The starting design was a 116-residue nanobody set against an HPF/RaiA family ribosome-associated protein from Geothrix. Both chains are numbered sequentially, without an antibody numbering scheme.

Target: MRIEVRSSGFTTSEALRAHLERRLGSAIARRADGILRLVVRMRDENGPRGGLDKRCRIEFELRGGPRQVVEAVAGDFYAAVDAASRRLGRAVDRALDRPLG

Starting design: QVQLQESGGGLVQAGGSLRLSCVASGRTSSDYVAVWFRQAPGKERKFVAAINDGGTEYAESVKGRFTISRDNAKNTVHLQMNSLKPEDTAVYYCHSISIREFHSYWGKGTQVTVSS

Backbone model:
Amino acid sequence: MRIEVRSSGFTTSEALRAHLERRLGSAIARRADGILRLVVRMRDENGPRGGLDKRCRIEFELRGGPRQVVEAVAGDFYAAVDAASRRLGRAVDRALDRPLG
Amino acid sequence: QVQLQESGGGLVQAGGSLRLSCVASGRTSSDYVAVWFRQAPGKERKFVAAINDGGTEYAESVKGRFTISRDNAKNTVHLQMNSLKPEDTAVYYCHSISIREFHSYWGKGTQVTVSS
């Protein structure tokens, strides 16, 4: 599987990268053989009120499937990564949870 | 680039134990997620266990019988398999997921055969 991480409007810290690796890795570990590519984009965005302006967007490609996207916005990048990673795990499980045949 | 090599497979009777090892070479950083998968003949590859800095995770079919562990000083991941059953017969693959290395890696696999 190929993995890319991109940030916009800020520089990732080692702590945030380690958090992303833990959360992303846990979300996909069960289905890792079905995933061809992941692209994670983290962006510092200003919302209308502020506060909920940290975006984590995960693009992913499954074997035999189209490219898909999950994303989350939160008040900090750790929360945004957590939510996006949970959504990724559910999306991958739904897409690959097929009966034999 | 990272290369993974599994060892410790073999033939064992039901109720027996085996300890698998996965040695990483060429790694420049700590592995954040190590995973064991297995593939029975004619079946899809299935998740067995995973380990990272935050803990361990197991497939329901192996909970309480298998234990994943990691020795970072030796770049080695282990799978202790106890109370083996014929349905545990498979090729076992080591898998590593690394964001820092922009890639995941597969080993070549090791055969485990459990006779009744």

The binder lay along a target helix, with Y32, D53 and V33 against target E21, R22 and G25, and framework F37 and F47 near target R30. In CDR3, I97 and I99 met hydrophobic residues, while F102 and S104 paired backbone to backbone with target I3 and M1. All structures and binding effects were computed from modelled complexes, not measured. Each mutant was compared with its parent, the best design up to then.

The first mutant, Y32D/I97K, replaced binder residues resting on target E21 and I28. Per the model, it probably impaired recognition severely. The pose shifted, D32 made no steady contact, and K97 hydrogen-bonded to the backbone of target R31 and A32. An acid near target E21 and a charge in a hydrophobic site were both plausible costs.

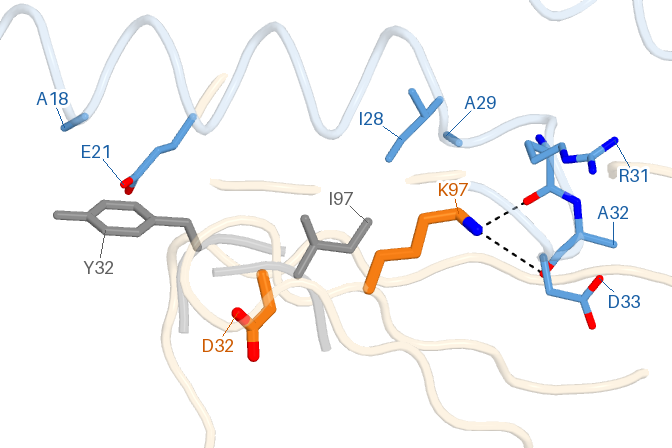
Y32D/I97K near target E21, I28, R31 and A32, with old side chains gray, new ones orange and target residues blue. Throughout, dashed lines are the polar contacts of just the one model drawn; the description keeps to bonds found in a majority of the models.

N52T/F102W altered a CDR2 hydrogen bond donor to target S26 and the CDR3 residue paired with target I3. Predicted binding was down against the parent. T52 rested on S26, and W102 touched target I3 and V5 but lost the backbone pairing, which the extra bulk may have disturbed.

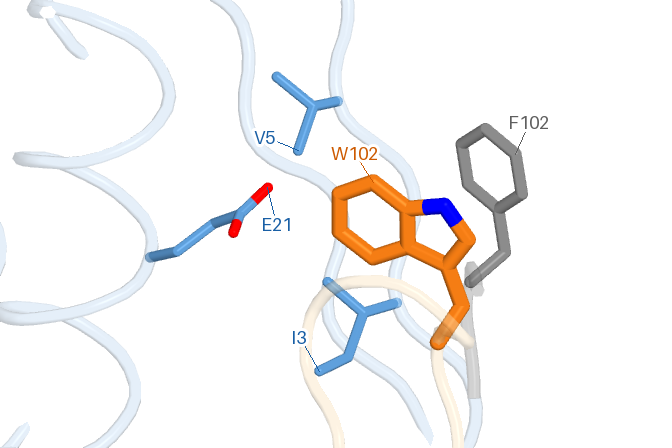
F102W beside target I3 and V5.

Y32D/I97V returned to the residues on target E21 and I28. It probably left the binder holding far less tightly in the model. D32 again lacked contact, V97 only grazed the target, and binder D31 came near the like charge of E21. A large loss without a charge at 97 cast suspicion on Y32D, though looser packing may have contributed.

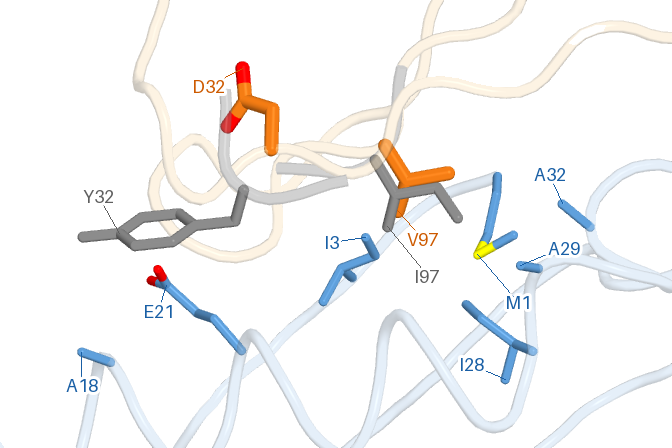
Y32D/I97V near target E21 and I28.

D31N/N52V changed a CDR1 residue without steady contact and the hydrogen bond donor to target S26. Per the model, it probably enhanced recognition, and it became the parent. N31 brushed target E21, while V52 settled against target R22 and S26. Added nonpolar contact or one less acid near E21 could have helped.

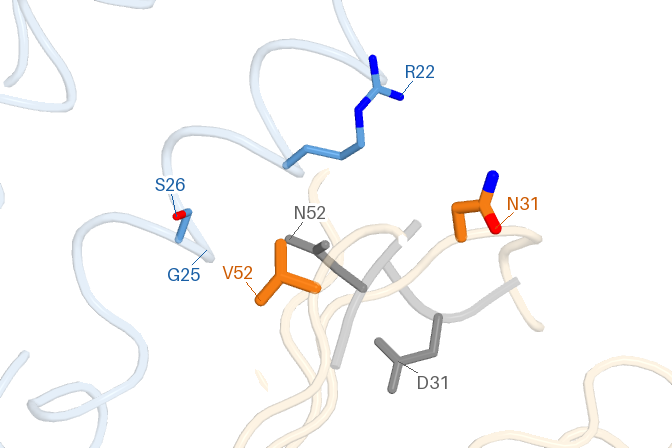
D31N/N52V with target R22, G25 and S26.

A59Y/H95G replaced residues that lightly touched target R30 (A59) and M1 and A32 (H95). Computed binding fell. Y59 added little, G95 made no steady contact, and binder I99 lost its backbone hydrogen bond to target E21. The histidine may have helped position CDR3.

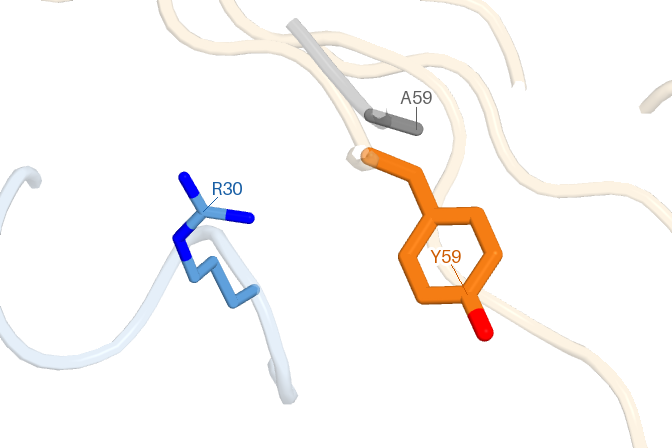
A59Y beside target R30.

D53N/S104N changed a residue salt-bridged to target R22 and one paired with target M1. The binder was predicted to hold less tightly. N53 lost the salt bridge, and N104 still touched M1 but without backbone pairing. Either loss could explain the decline.

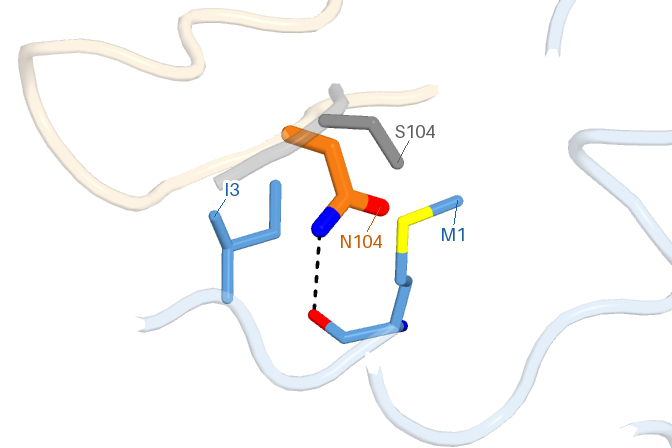
S104N beside target M1 and I3.

I97L/S104Y altered the contacts with target I28 and M1. Per the model, it probably impaired recognition. L97 lay on both residues, and Y104 reached target A32 and D33 but gave up the backbone pairing with M1. The new contacts apparently did not compensate.

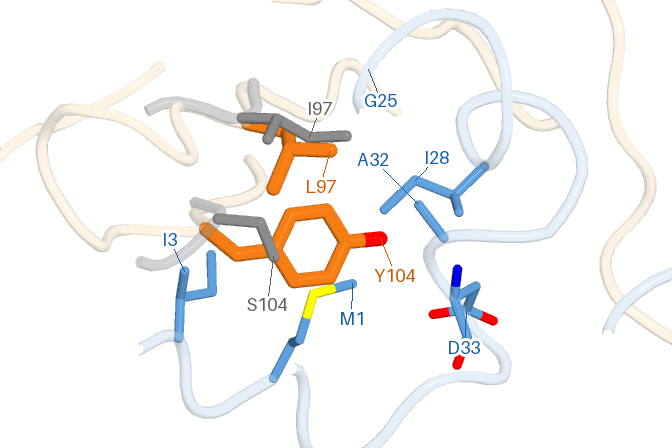
I97L/S104Y among target M1, I28, A32 and D33.

Y32W/H95R enlarged residues that now only skimmed target E21 (Y32) and M1 and A32 (H95). Predicted binding dropped sharply. W32 had no steady contact, while R95 hydrogen-bonded to the backbone of target A32. The contacts did not explain so large a loss.

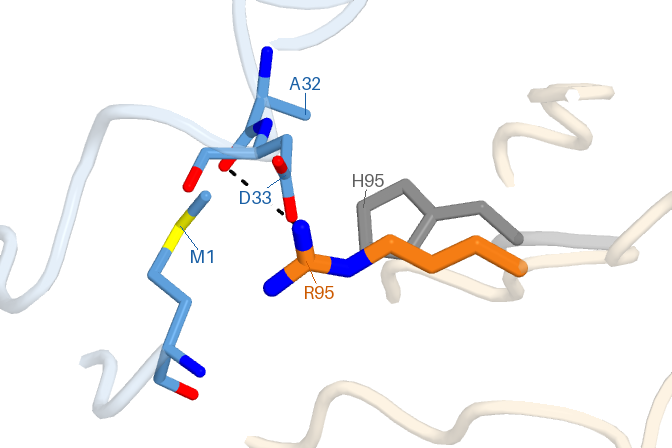
H95R near target M1, A32 and D33.

I97E/S98I changed the isoleucine on target I28 and a serine grazing target I3 and E21. The binder was expected to hold far less tightly, and the model found no reliable pose. Burying an acid against hydrophobic residues was a likely cause.

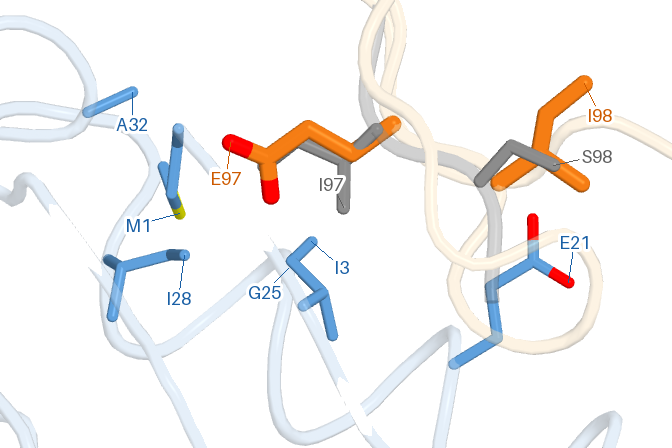
I97E/S98I with target I3, E21 and I28.

Y58W/S98I combined the same serine swap with a change to the CDR2 residue making a backbone hydrogen bond to target R30. Per the model, it probably impaired recognition. That bond disappeared, and I98 only brushed target E21. The milder decline suggested that I97E had accounted for much of the previous one.

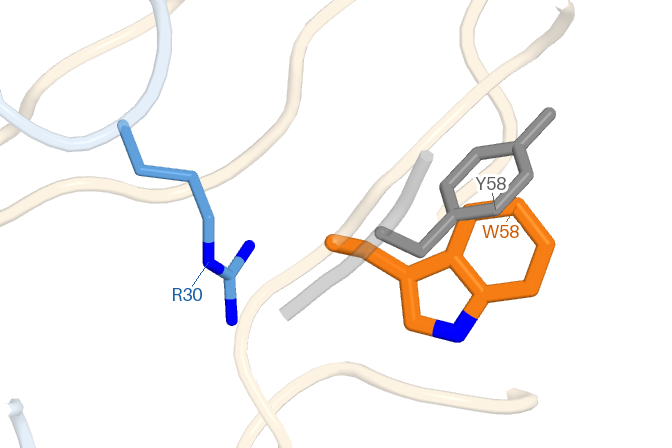
Y58W beside target R30.

V33A/D53G trimmed the side chains lying on target G25 and salt-bridged to target R22. Computed binding was down. Both new residues made only faint contact. As with D53N, losing the charge that complemented R22 was a plausible cost.

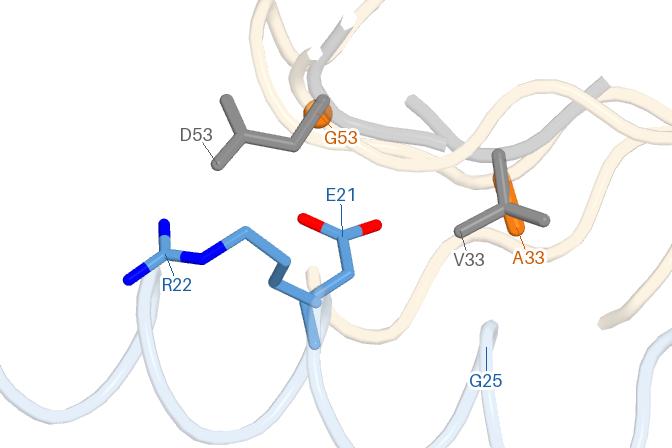
V33A/D53G near target R22 and G25.

V33N/E57Q changed the valine on target G25 and a glutamate salt-bridged to target R30. It probably tightened modelled binding, and it became the parent. N33 lightly touched target E21, R22 and G25, and Q57 hydrogen-bonded to R30. Binder S29 gained a hydrogen bond to E21, and I97 now lay on target I3, E21 and L24. This reseating may have mattered more than either local contact.

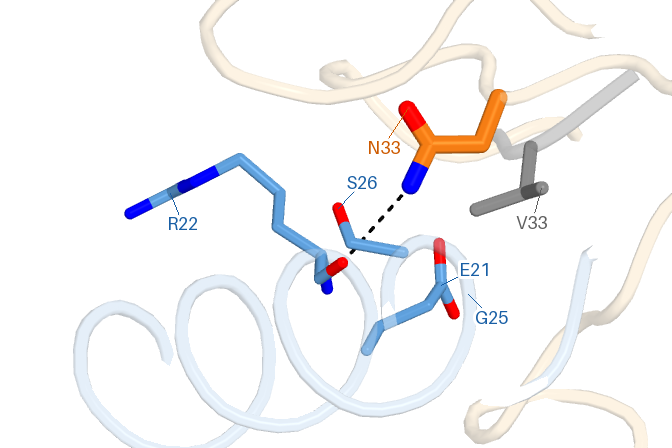
V33N near target E21, R22 and G25.

N31R/A50V replaced residues resting on target R22 and grazing target A29. Per the model, it probably impaired recognition. V50 pressed on A29 and the new arginine scarcely reached R22, while binder S29 and Y58 lost their hydrogen bonds. The larger valine may have nudged the helix away from Y58.

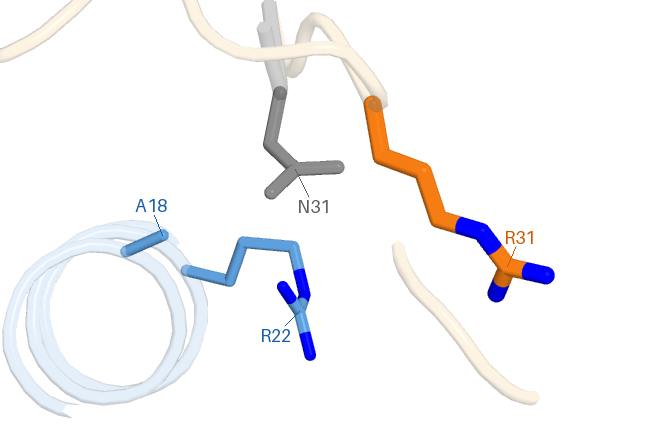
N31R near target A18 and R22.

S29K/N31R changed the CDR1 residues hydrogen-bonded to target E21 and resting on target R22. Predicted binding was about level with the parent. Neither new side chain made steady contact, suggesting that these contacts were dispensable and that A50V had been the likelier liability before.

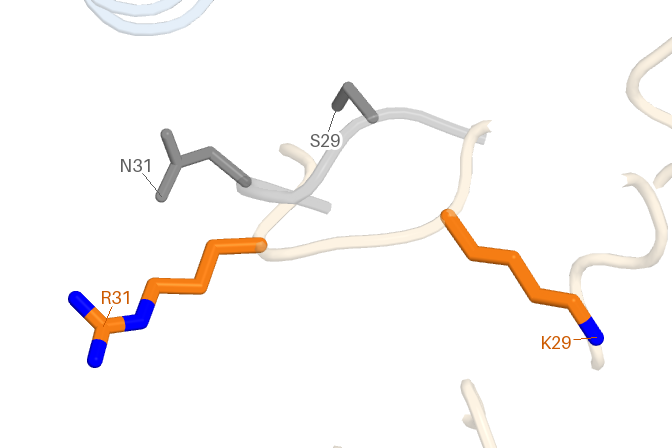
S29K/N31R, with the old binder laid onto the new pose and no target residue close enough to draw.

H95F/I97W placed aromatic rings where H95 skimmed target M1 and A32 and I97 met target I3, E21 and L24. The binder was predicted to hold less tightly. F95 lay against M1 and A32, and W97 spread over target M1, I3, G25 and A29, but binder I99 lost its backbone hydrogen bond to E21. The bulk may have displaced CDR3.

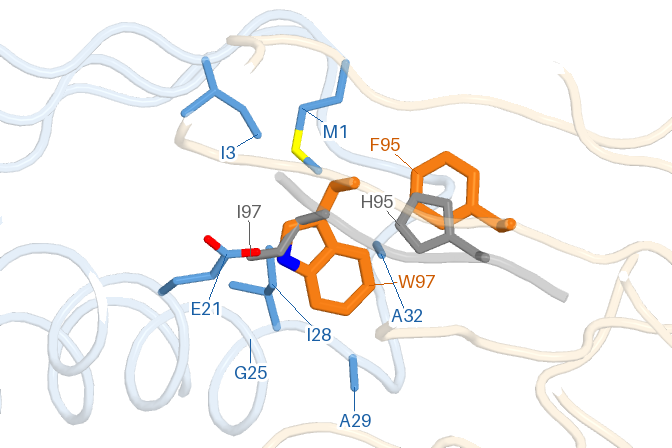
H95F/I97W among target M1, I3, G25, A29 and A32.

N31D/Y58W altered the residues on target R22 and bonded to target R30. Per the model, it probably left recognition intact. W58 kept the backbone hydrogen bond this time, so tryptophan did not necessarily break it. Binder R27 formed a salt bridge with target E21 as S29 let go, perhaps an even exchange.

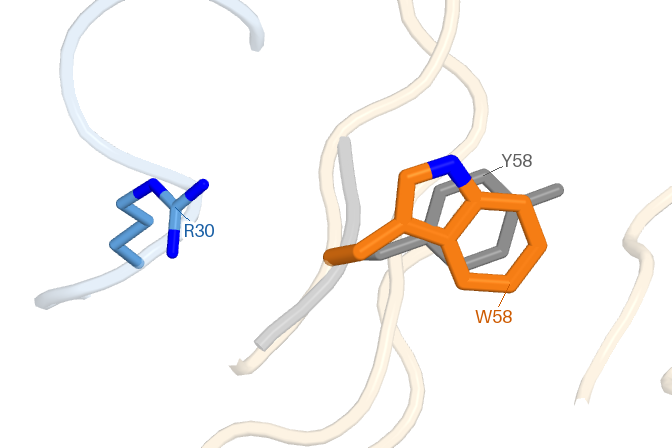
Y58W next to target R30.

N31D/F102G restored the aspartate near target R22 and removed the side chain of the residue paired with target I3. Predicted binding was up, and this mutant became the parent. G102 kept the backbone pairing, and binder R27 again bridged to target E21. Since N31D had brought no gain alongside Y58W, F102G was the likelier contributor, perhaps by easing the approach of the two backbones.

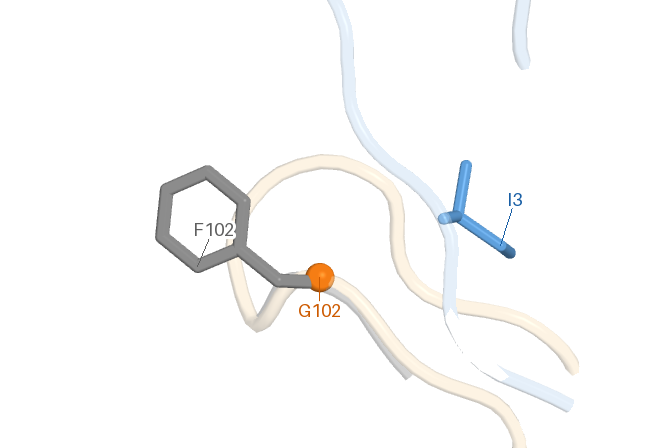
F102G beside target I3.

S98D/S104K put charges at a serine grazing target I3 and E21 and another paired with target M1. It probably loosened modelled binding. The pose shifted, D98 made no steady contact, and K104 left M1 for the backbone of target A32, D33 and I35. Like asparagine and tyrosine, lysine at 104 lost the pairing with M1, a likely cost.

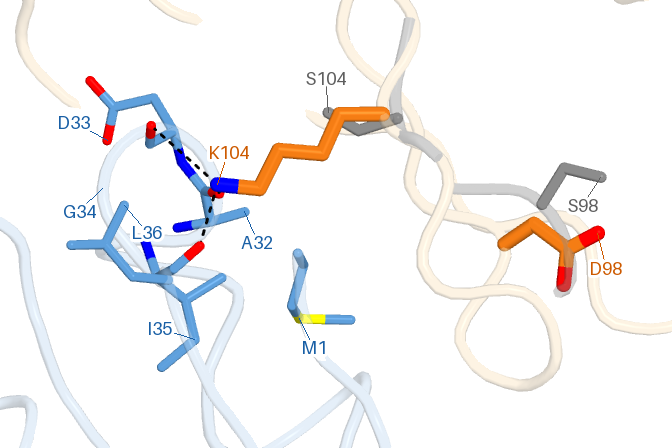
S98D/S104K near target M1, A32, D33 and I35, with the old binder laid onto the new pose.

The best design was therefore the N31D/F102G mutant, which differed from the start by V33N/N52V/E57Q/F102G. It was predicted to bind far better than the start, through a confidently modelled interface.

Final design: QVQLQESGGGLVQAGGSLRLSCVASGRTSSDYNAVWFRQAPGKERKFVAAIVDGGTQYAESVKGRFTISRDNAKNTVHLQMNSLKPEDTAVYYCHSISIREGHSYWGKGTQVTVSS

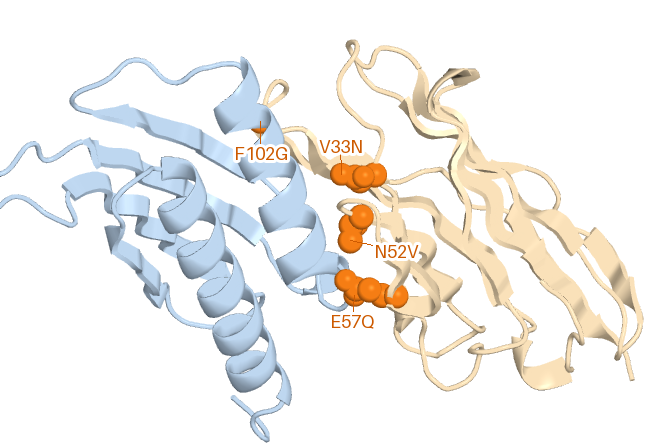
The final complex, with the target pale blue, the binder pale orange and side chains that differ from the start as orange spheres.

Overall, the predictions favored a binder that paired its backbone with the target's N-terminal end and covered the adjacent helix with nonpolar side chains. The pairing with target I3 and M1 was best served by small residues, binder G102 and S104. Binder I97 and I99 covered target I3, V5, L20 and L24, while V35, F37 and F47 lay over target A29, R30 and A32, and V52 sat on target S26. Complementary charges surrounded this core, with binder D53 against target R22 and R23, R27 against target E21, and R45 against target D33. Binder Y58 made a backbone hydrogen bond to target R30, and neutral amides were accommodated at binder positions 33 and 57.

The predictions disfavored charged or resized side chains at binder position 97, larger ones at 104, and loss of the acid at 53. Every mutant that replaced binder Y32 or H95 also fared worse, despite their light contacts. Because all swaps came in pairs, these preferences remained inferences.